# Swapping side chains on a nanobody against a Camelina repeat protein

The surface covered by this nanobody was built from helices, with hydrophobic and aromatic side chains flanked by lysines and a small acidic patch. It belonged to a pentatricopeptide repeat-containing protein from Camelina sativa, At1g02370, mitochondrial-like isoform X1, and the sequence used may be just one domain of it.

Target: MGETLDFIIREKEKKGVSITQSQADLVSAAEQLDKEGKHEYALEIFQWMDKKKMSFSPSQLAVFLNIIAKTRGLDAAEAYFKKIDPNIDRMDTRSKNWPAYVTLLLLKRESKKNLAKASCWSPSQ

Starting nanobody: QVQLQESGGGLVQAGDSLRLSCAASGRTSSLSAMGWFRQAPGKEREFVAGIRLSGGSTHYADFVKGRFTISRDNVKNTVYLQMNSLKPEDTAVYYCAAAILSIDIDDEEDYDYWGQGTQVTVSS

Here is the predicted structure of the unmutated complex.
């Protein structure tokens, strides 16, 4: 996949498409793949963009975190966010990555809700 | 926050074997890959071997030529490098590394956490 993406980006650059627009196109493709249940392919697109040092907007980071959580689990998503924004303990509504942080918090709450449901169902002894 | 601790390095003779260990602690469930790199005096750090923690697939640098084997113990969160038929050119500091997300298992830039290194010296 990476070789194909390298080619696509190079062709877009030759046509004068901005890196910001090319990045937005790739995020849209990953979101479409995710909607189709192809979560691993969506992850590969984001990982490739990250490898190429593309900077994600707060909304794009939120999409990426959701895909990481679906594919590699919540611990991986949180670890990645801390790598991108080491000041997570000082996060507030004015922070650049606040929308992505809220996404992470919602994923954590849903995970706890699912564990609570499983406990109620399983250990009725 | 993952901490890596290497052990098993030392001085050996050419033809000998050594087994390096790397114990991971902390949020190890956040990791997707672990690997070994080495740096000889005056040289750039280079990839030796890596393992993807999902599925367990392994990868080796060309110079390994079947002499080294990477493996893991999921219960102990430990990765091993079995080094057989050691040569003087294998003399280096060996580093354990771990990645949250890794596309290219042989690219050190994909690794987020690093151990302190363990010295391996192979005398002729």
């Amino acid at each position: 996949m990476g070789e194909t993406l390298d080619f696509i980006i190079r062709e877009k650059e030759k046509k004068g498409v901005s890196i910001t627009q090319s990045q937005a196109d790739l995020v849209s493709a990953a979101e479409q793949l995710d909607k189709e249940g192809k979560h691993e392919y969506a992850l590969e697109i984001f990982q490739w963009m990250d490898k190429k040092k593309m900077s994600f907007s707060p909304s794009q980071l939120a999409v990426f975190l959701n895909i990481i959580a679906k594919t590699r689990g919540l611990d991986a998503a949180e670890a990645y966010f801390k790598k991108i924004d080491p000041n997570i303990d000082r996060m507030d509504t004015r922070s650049k990555n606040w929308p992505a942080y809220v996404t992470l918090l919602l994923l954590k709450r849903e995970s706890k809700k699912n564990l609570a449901k499983a406990s109620c169902w399983s250990p009725s002894q | 926050q993952v901490q890596l601790q290497e052990s098993g390095g030392g001085l050996v003779q050419a033809g000998d074997s050594l087994r390096l260990s790397c114990a991971a602690s902390g949020r190890t469930s956040s990791l997707s890959a672990m690997g070994w790199f080495r740096q000889a005096p005056g040289k750039e750090r280079e990839f030796v071997a890596g393992i993807r923690l999902s599925g367990g697939s392994t990868h080796y640098a060309d110079f390994v030529k079947g002499r080294f084997t990477i493996s893991r113990d999921n219960v102990k969160n430990t990765v091993y490098l079995q080094m057989n038929s050691l040569k003087p050119e294998d003399t280096a500091v060996y580093y354990c590394a771990a990645a949250i997300l890794s596309i290219d298992i042989d690219d050190e830039e994909d690794y987020d956490y690093w151990g302190q290194g363990t010295q391996v010296t192979v005398s002729s």

Residues are numbered sequentially along each chain, not by an antibody scheme. All structures and binding effects here are model predictions, and experiments might show something different.

At the start, the nanobody's CDR1 loop met the acidic patch, while CDR3 supplied hydrophobic packing and salt bridges to the lysines. Each round made one or two swaps in the current lead, the best design so far, and was judged against it.

## Round 1: Asp110 to Glu

Asp110, in CDR3, formed a salt bridge with the target's Lys51. Lengthening it to glutamate was predicted to leave binding about the same, and the starting design remained the lead.

Glu110 kept the bridge and also packed against Lys51. Elsewhere, the binder's Leu101 and Ile103 picked up the target's Gln47 and Leu43, respectively. However, its Glu109 lost a salt bridge to Lys53, and its Arg52 came near the like-charged target residue Arg72. These gains and losses may have cancelled.

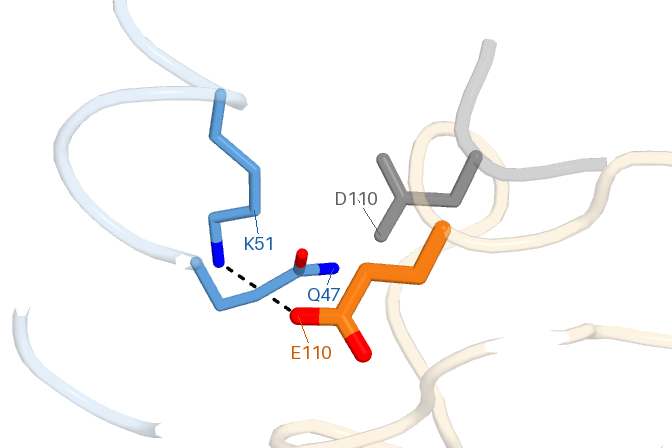
Asp110 to Glu beside Gln47 and Lys51, with the old side chain in gray, the new one in orange and target residues in blue. Throughout, dashed lines are the polar contacts of just the one model drawn; the text counts only contacts that most of the models share.

## Round 2: Ser30 to His

In CDR1, Ser30 rested against the target's Asp75. Histidine here was predicted to destabilize the complex severely and was dropped. The variant could not be placed reliably on the target, so its contacts are unknown. A ring may simply need more room than this spot offers.

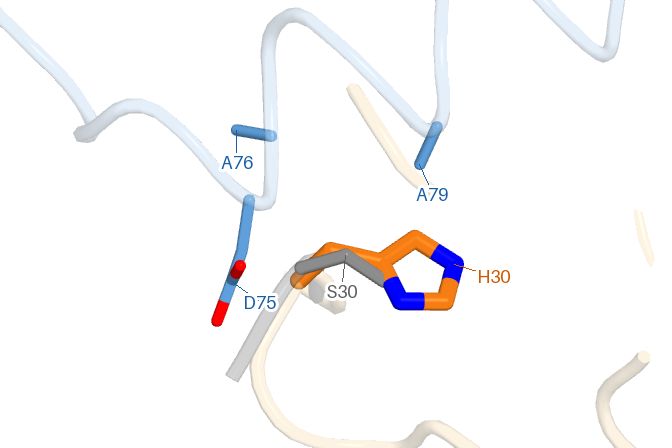
Ser30 to His near the target's Asp75, Ala76 and Ala79.

## Round 3: Ile100 to Met and Leu101 to Trp

These CDR3 neighbors covered a hydrophobic stretch of the target, Ile100 lying on Ala76, Ala79 and Tyr80, and Leu101 on Phe64, Ile68 and Tyr80. Together, the swaps were predicted to impair binding badly, and neither was kept.

No trustworthy arrangement of the two proteins emerged. Both new side chains were still hydrophobic, which suggests a problem of shape, though this round could not say at which position.

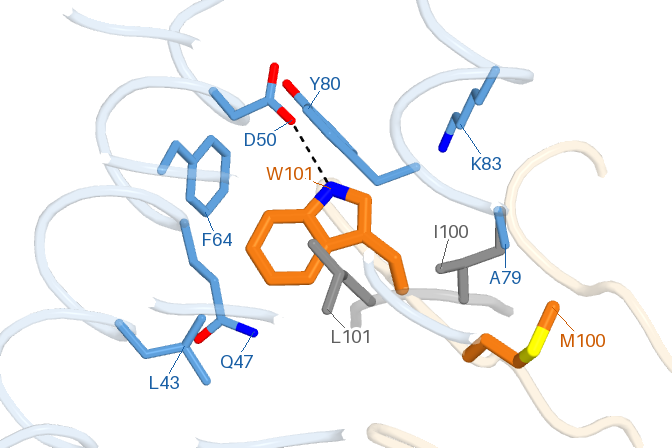
Ile100 to Met and Leu101 to Trp, with target residues including Gln47, Phe64, Ala79 and Tyr80.

## Round 4: Ile103 to Trp

Farther along CDR3, Ile103 packed against the target's Gln47, Trp48 and Lys51. Tryptophan was predicted to improve binding, and this design became the current lead.

Trp103 retained those partners and reached the target's Gly2 and Glu44 as well. The site apparently had room for a broad ring, which could bury more surface against Trp48 and the nonpolar stems of the surrounding polar side chains.

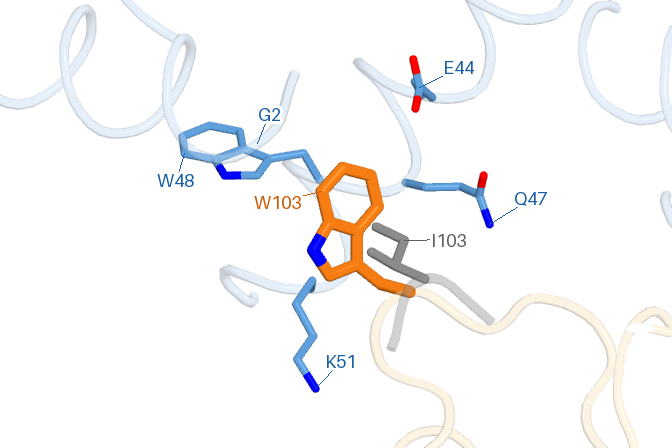
Ile103 to Trp among the target's Gly2, Glu44, Gln47, Trp48 and Lys51.

## Round 5: Ser102 to Val and Asp110 to Glu

The CDR3 residue Ser102 only grazed the target's Gln47, while Asp110 paired with Lys51. The double swap had no appreciable predicted effect on binding, so the lead stood.

Val102 made a backbone hydrogen bond to Gln47 and Glu110 preserved the salt bridge, but the binder's Asp104 stopped packing against Lys51. As in round 1, either acid seemed able to serve at position 110.

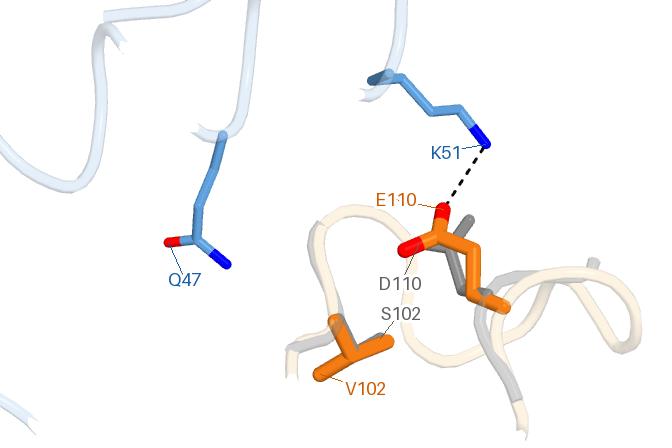
Ser102 to Val and Asp110 to Glu, with the target's Gln47 and Lys51.

## Round 6: Ser30 to Thr and Ile100 to Val

In the current lead, Ser30 touched the target's Asp75, and Ile100 lay against Ala79, Tyr80 and Lys83. Adding a methyl group to one and trimming one from the other was predicted to diminish binding sharply. Both swaps were discarded.

The variant had no dependable binding position. Threonine might have crowded CDR1, or valine might have left a gap over Tyr80, but the effects could not be separated.

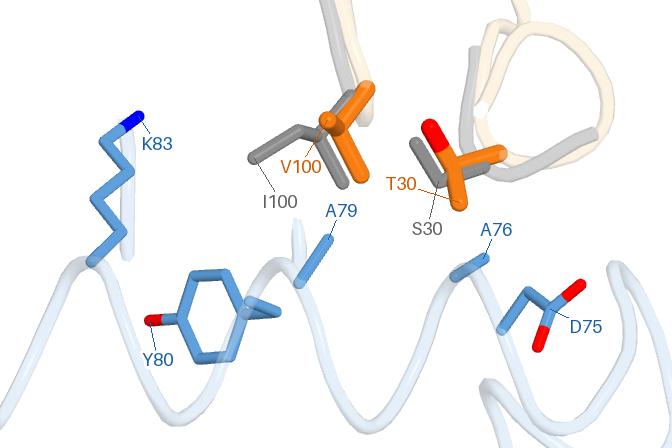
Ser30 to Thr and Ile100 to Val beside the target's Asp75, Ala76, Ala79, Tyr80 and Lys83.

## Round 7: Asp107 to Glu

Asp107 was another CDR3 acid bridging to the target's Lys51. With glutamate in its place, the complex was predicted to be greatly destabilized, and the aspartate stayed.

There were no reliable contacts to inspect. Since the charge was unchanged, the shorter reach of aspartate, or its role in shaping the loop, probably mattered. A swap tolerated at position 110 did not transfer to 107, even though both faced the same lysine.

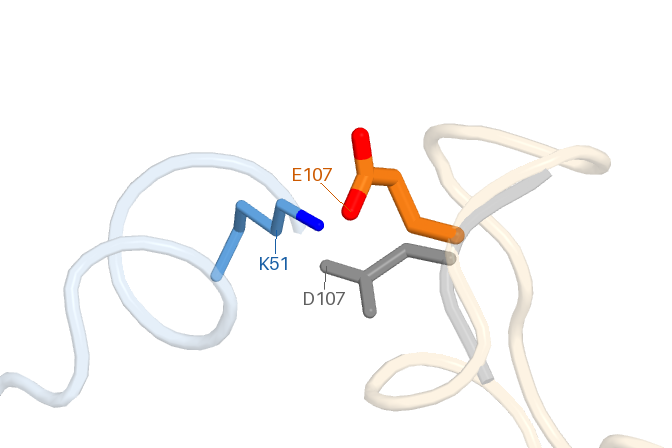
Asp107 to Glu next to the target's Lys51.

## Round 8: Arg27 to Tyr and Trp103 to Met

Arg27, in CDR1, formed salt bridges with the target's Asp75 and Glu78 but also sat close to the positive charge of Lys82. Trp103 spanned Gly2, Glu44, Gln47, Trp48 and Lys51 on the target. This pair of swaps was predicted to boost binding, and both went into a new lead.

Tyr27 hydrogen-bonded to Asp75 and Glu78 and packed against Asp75 and Ala79. Met103 touched only Gln47 and Trp48, while the binder's Asp104 and Asp112 lost packing against Lys51 and Lys83, respectively. Tyrosine may have helped by engaging the acids without bringing a charge near Lys82, and flexible methionine may have settled well against Trp48. Neither was tried alone, so the credit belongs to the pair.

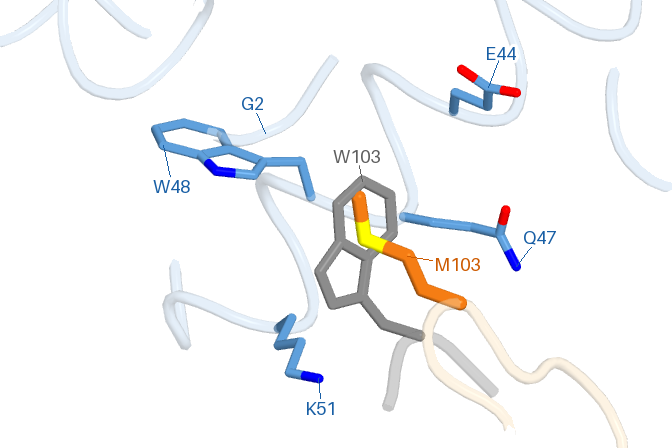
Trp103 to Met among the target's Gly2, Glu44, Gln47, Trp48 and Lys51.

## Round 9: Met103 to Leu and Asp107 to Trp

Met103 lay on the target's Gln47 and Trp48, and Asp107 held its bridge to Lys51. A large loss of binding was predicted when both were replaced, leaving the lead unchanged.

How this variant would sit on the target was uncertain. Tryptophan removed a charge and added bulk at a position already sensitive to glutamate, making it the likelier cause, although leucine's part was not isolated.

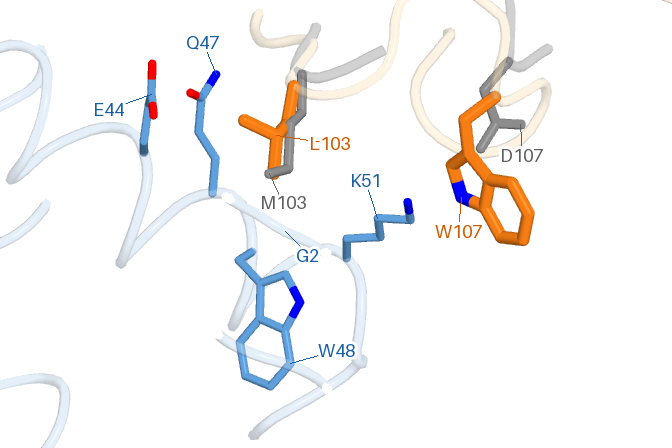
Met103 to Leu and Asp107 to Trp, with target residues including Gln47, Trp48 and Lys51.

## Round 10: Asp112 to Gly

Late in CDR3, Asp112 made a salt bridge with the target's Lys83. Glycine was predicted to impair binding heavily and was not carried forward. No convincing complex remained to examine, but glycine cannot form that bridge, and its flexibility may also have loosened the loop.

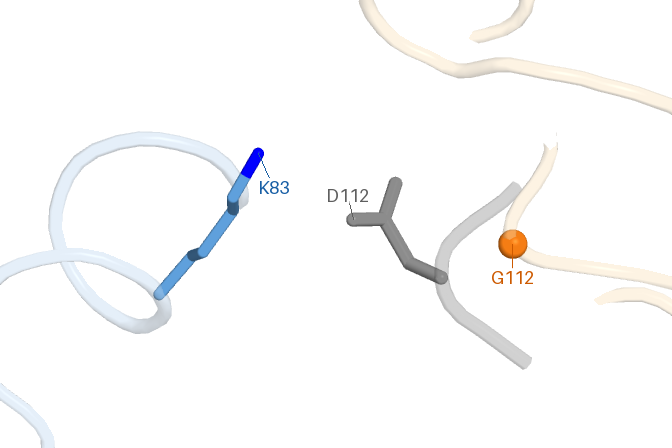
Asp112 to Gly beside the target's Lys83.

## Round 11: Ser30 to Arg

Ser30 still sat against the target's Asp75, and this swap put a positive charge in its place. Arginine was predicted to destabilize the complex drastically, so serine was retained.

The variant found no well-supported position of its own. As with histidine, size is a plausible explanation: a nearby opposite charge is of little use if the side chain cannot fit.

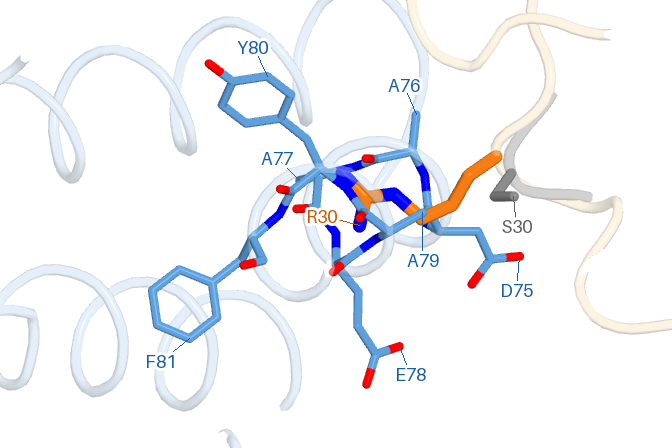
Ser30 to Arg, overlaid on the earlier design's pose, with the target's residues from Asp75 to Phe81.

## Round 12: Ile100 to Leu and Ser102 to Gly

Ile100 packed on the target's Ala76, Ala79 and Tyr80, while Ser102 just brushed Gln47. The combination was predicted to diminish binding steeply and was set aside.

Its interface could not be modelled with confidence. Leucine branches at a different carbon from isoleucine, and glycine frees the backbone, so either could have disturbed this stretch of CDR3.

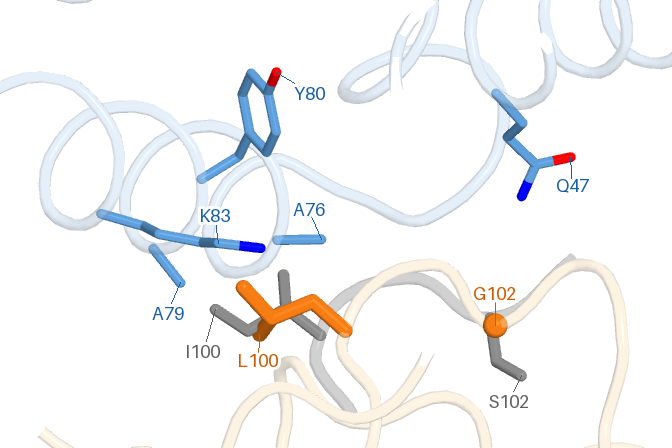
Ile100 to Leu and Ser102 to Gly near the target's Gln47, Ala76, Ala79, Tyr80 and Lys83.

## Round 13: Asp110 to Ser

This swap replaced Asp110, salt-bridged to the target's Lys51, with a small neutral residue. Predicted binding was severely impaired, and the lead held.

No reliable bound structure resulted. Given that glutamate had been tolerated here, the negative charge seemed to matter more than the exact length of the side chain.

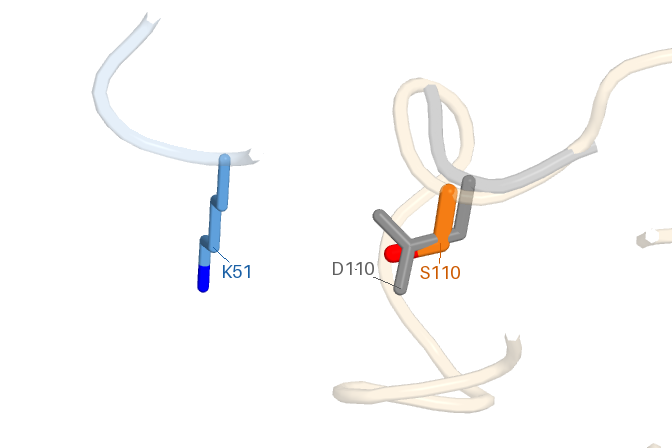
Asp110 to Ser next to the target's Lys51.

## Round 14: Ser102 to Val and Met103 to Leu

Ser102 had only a glancing contact with the target's Gln47, and Met103 packed against Gln47 and Trp48. Swapping both was predicted to stabilize the complex, and the variant took over as the current lead.

Val102 again formed a backbone hydrogen bond to Gln47, and Leu103 added Glu44 to methionine's contacts. Valine restricts the backbone more than serine and may have helped position the leucine, but neither swap was tested alone. Leucine's acceptance here also pointed further toward Trp107 as the trouble in round 9.

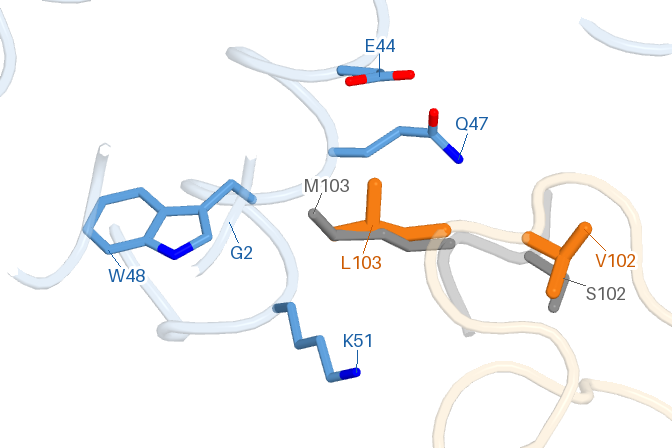
Ser102 to Val and Met103 to Leu, with target residues including Glu44, Gln47 and Trp48.

## Round 15: Leu101 to Trp

Leu101 nestled against the target's Phe64, Ile68 and Tyr80. Tryptophan on its own was predicted to destabilize the complex profoundly, and leucine stayed.

The variant could not be confidently positioned, perhaps because the ring was too large for the space among those side chains. This swap could have been enough to account for round 3, leaving the effect of Met100 unresolved.

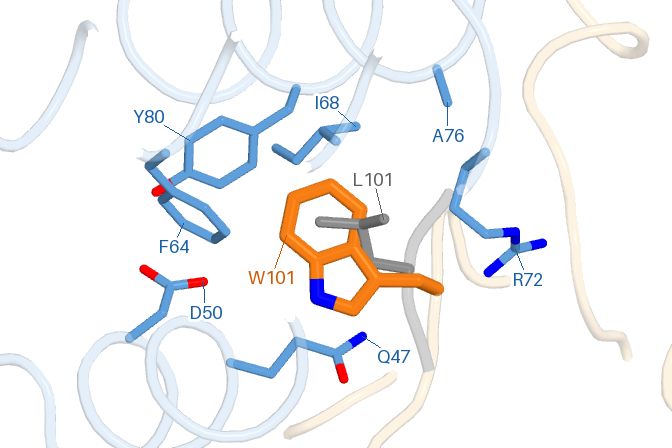
Leu101 to Trp, with target residues including Phe64, Ile68, Arg72 and Tyr80.

## The final design

The best design came from round 14 and differed from the start by Arg27 to Tyr, Ser102 to Val and Ile103 to Leu. It was predicted to bind far better than the starting nanobody, with a confidently modelled interface.

Final nanobody: QVQLQESGGGLVQAGDSLRLSCAASGYTSSLSAMGWFRQAPGKEREFVAGIRLSGGSTHYADFVKGRFTISRDNVKNTVYLQMNSLKPEDTAVYYCAAAILVLDIDDEEDYDYWGQGTQVTVSS

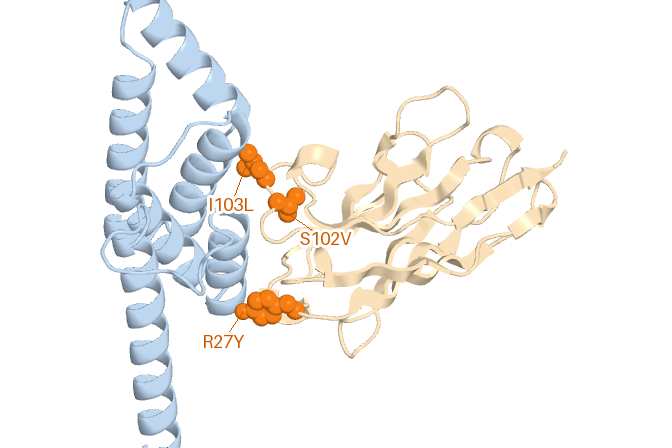
The final complex, with the target in pale blue, the binder in pale orange and side chains that differ from the start as orange spheres.

## What this target wants from a binder

The predictions favor compact hydrophobic side chains, the binder's Ile100 and Leu101, over the target's Phe64, Ile68, Ala76, Ala79 and Tyr80. They argue against tryptophan at 101, while alternatives at 100 fared poorly but were only tried in pairs. Binder position 103, facing the target's Gln47 and Trp48, accepted hydrophobic residues of varied size, with leucine next to Val102 the preferred combination.

The target's lysines call for acids in the models: the binder's Asp104, Asp107 and Asp110 at Lys51, and Asp112 at Lys83. Glutamate was tolerated at 110 but not at 107, and stripping the charge from 110 or 112 was predicted to be very costly.

At the target's Asp75 and Glu78, the predictions favor hydrogen-bond donors, with Tyr27 reaching both and Ser29 bonding to Asp75. Beside them, binder position 30 appears best left as a small serine, avoiding bulky side chains even when their charge complements the target.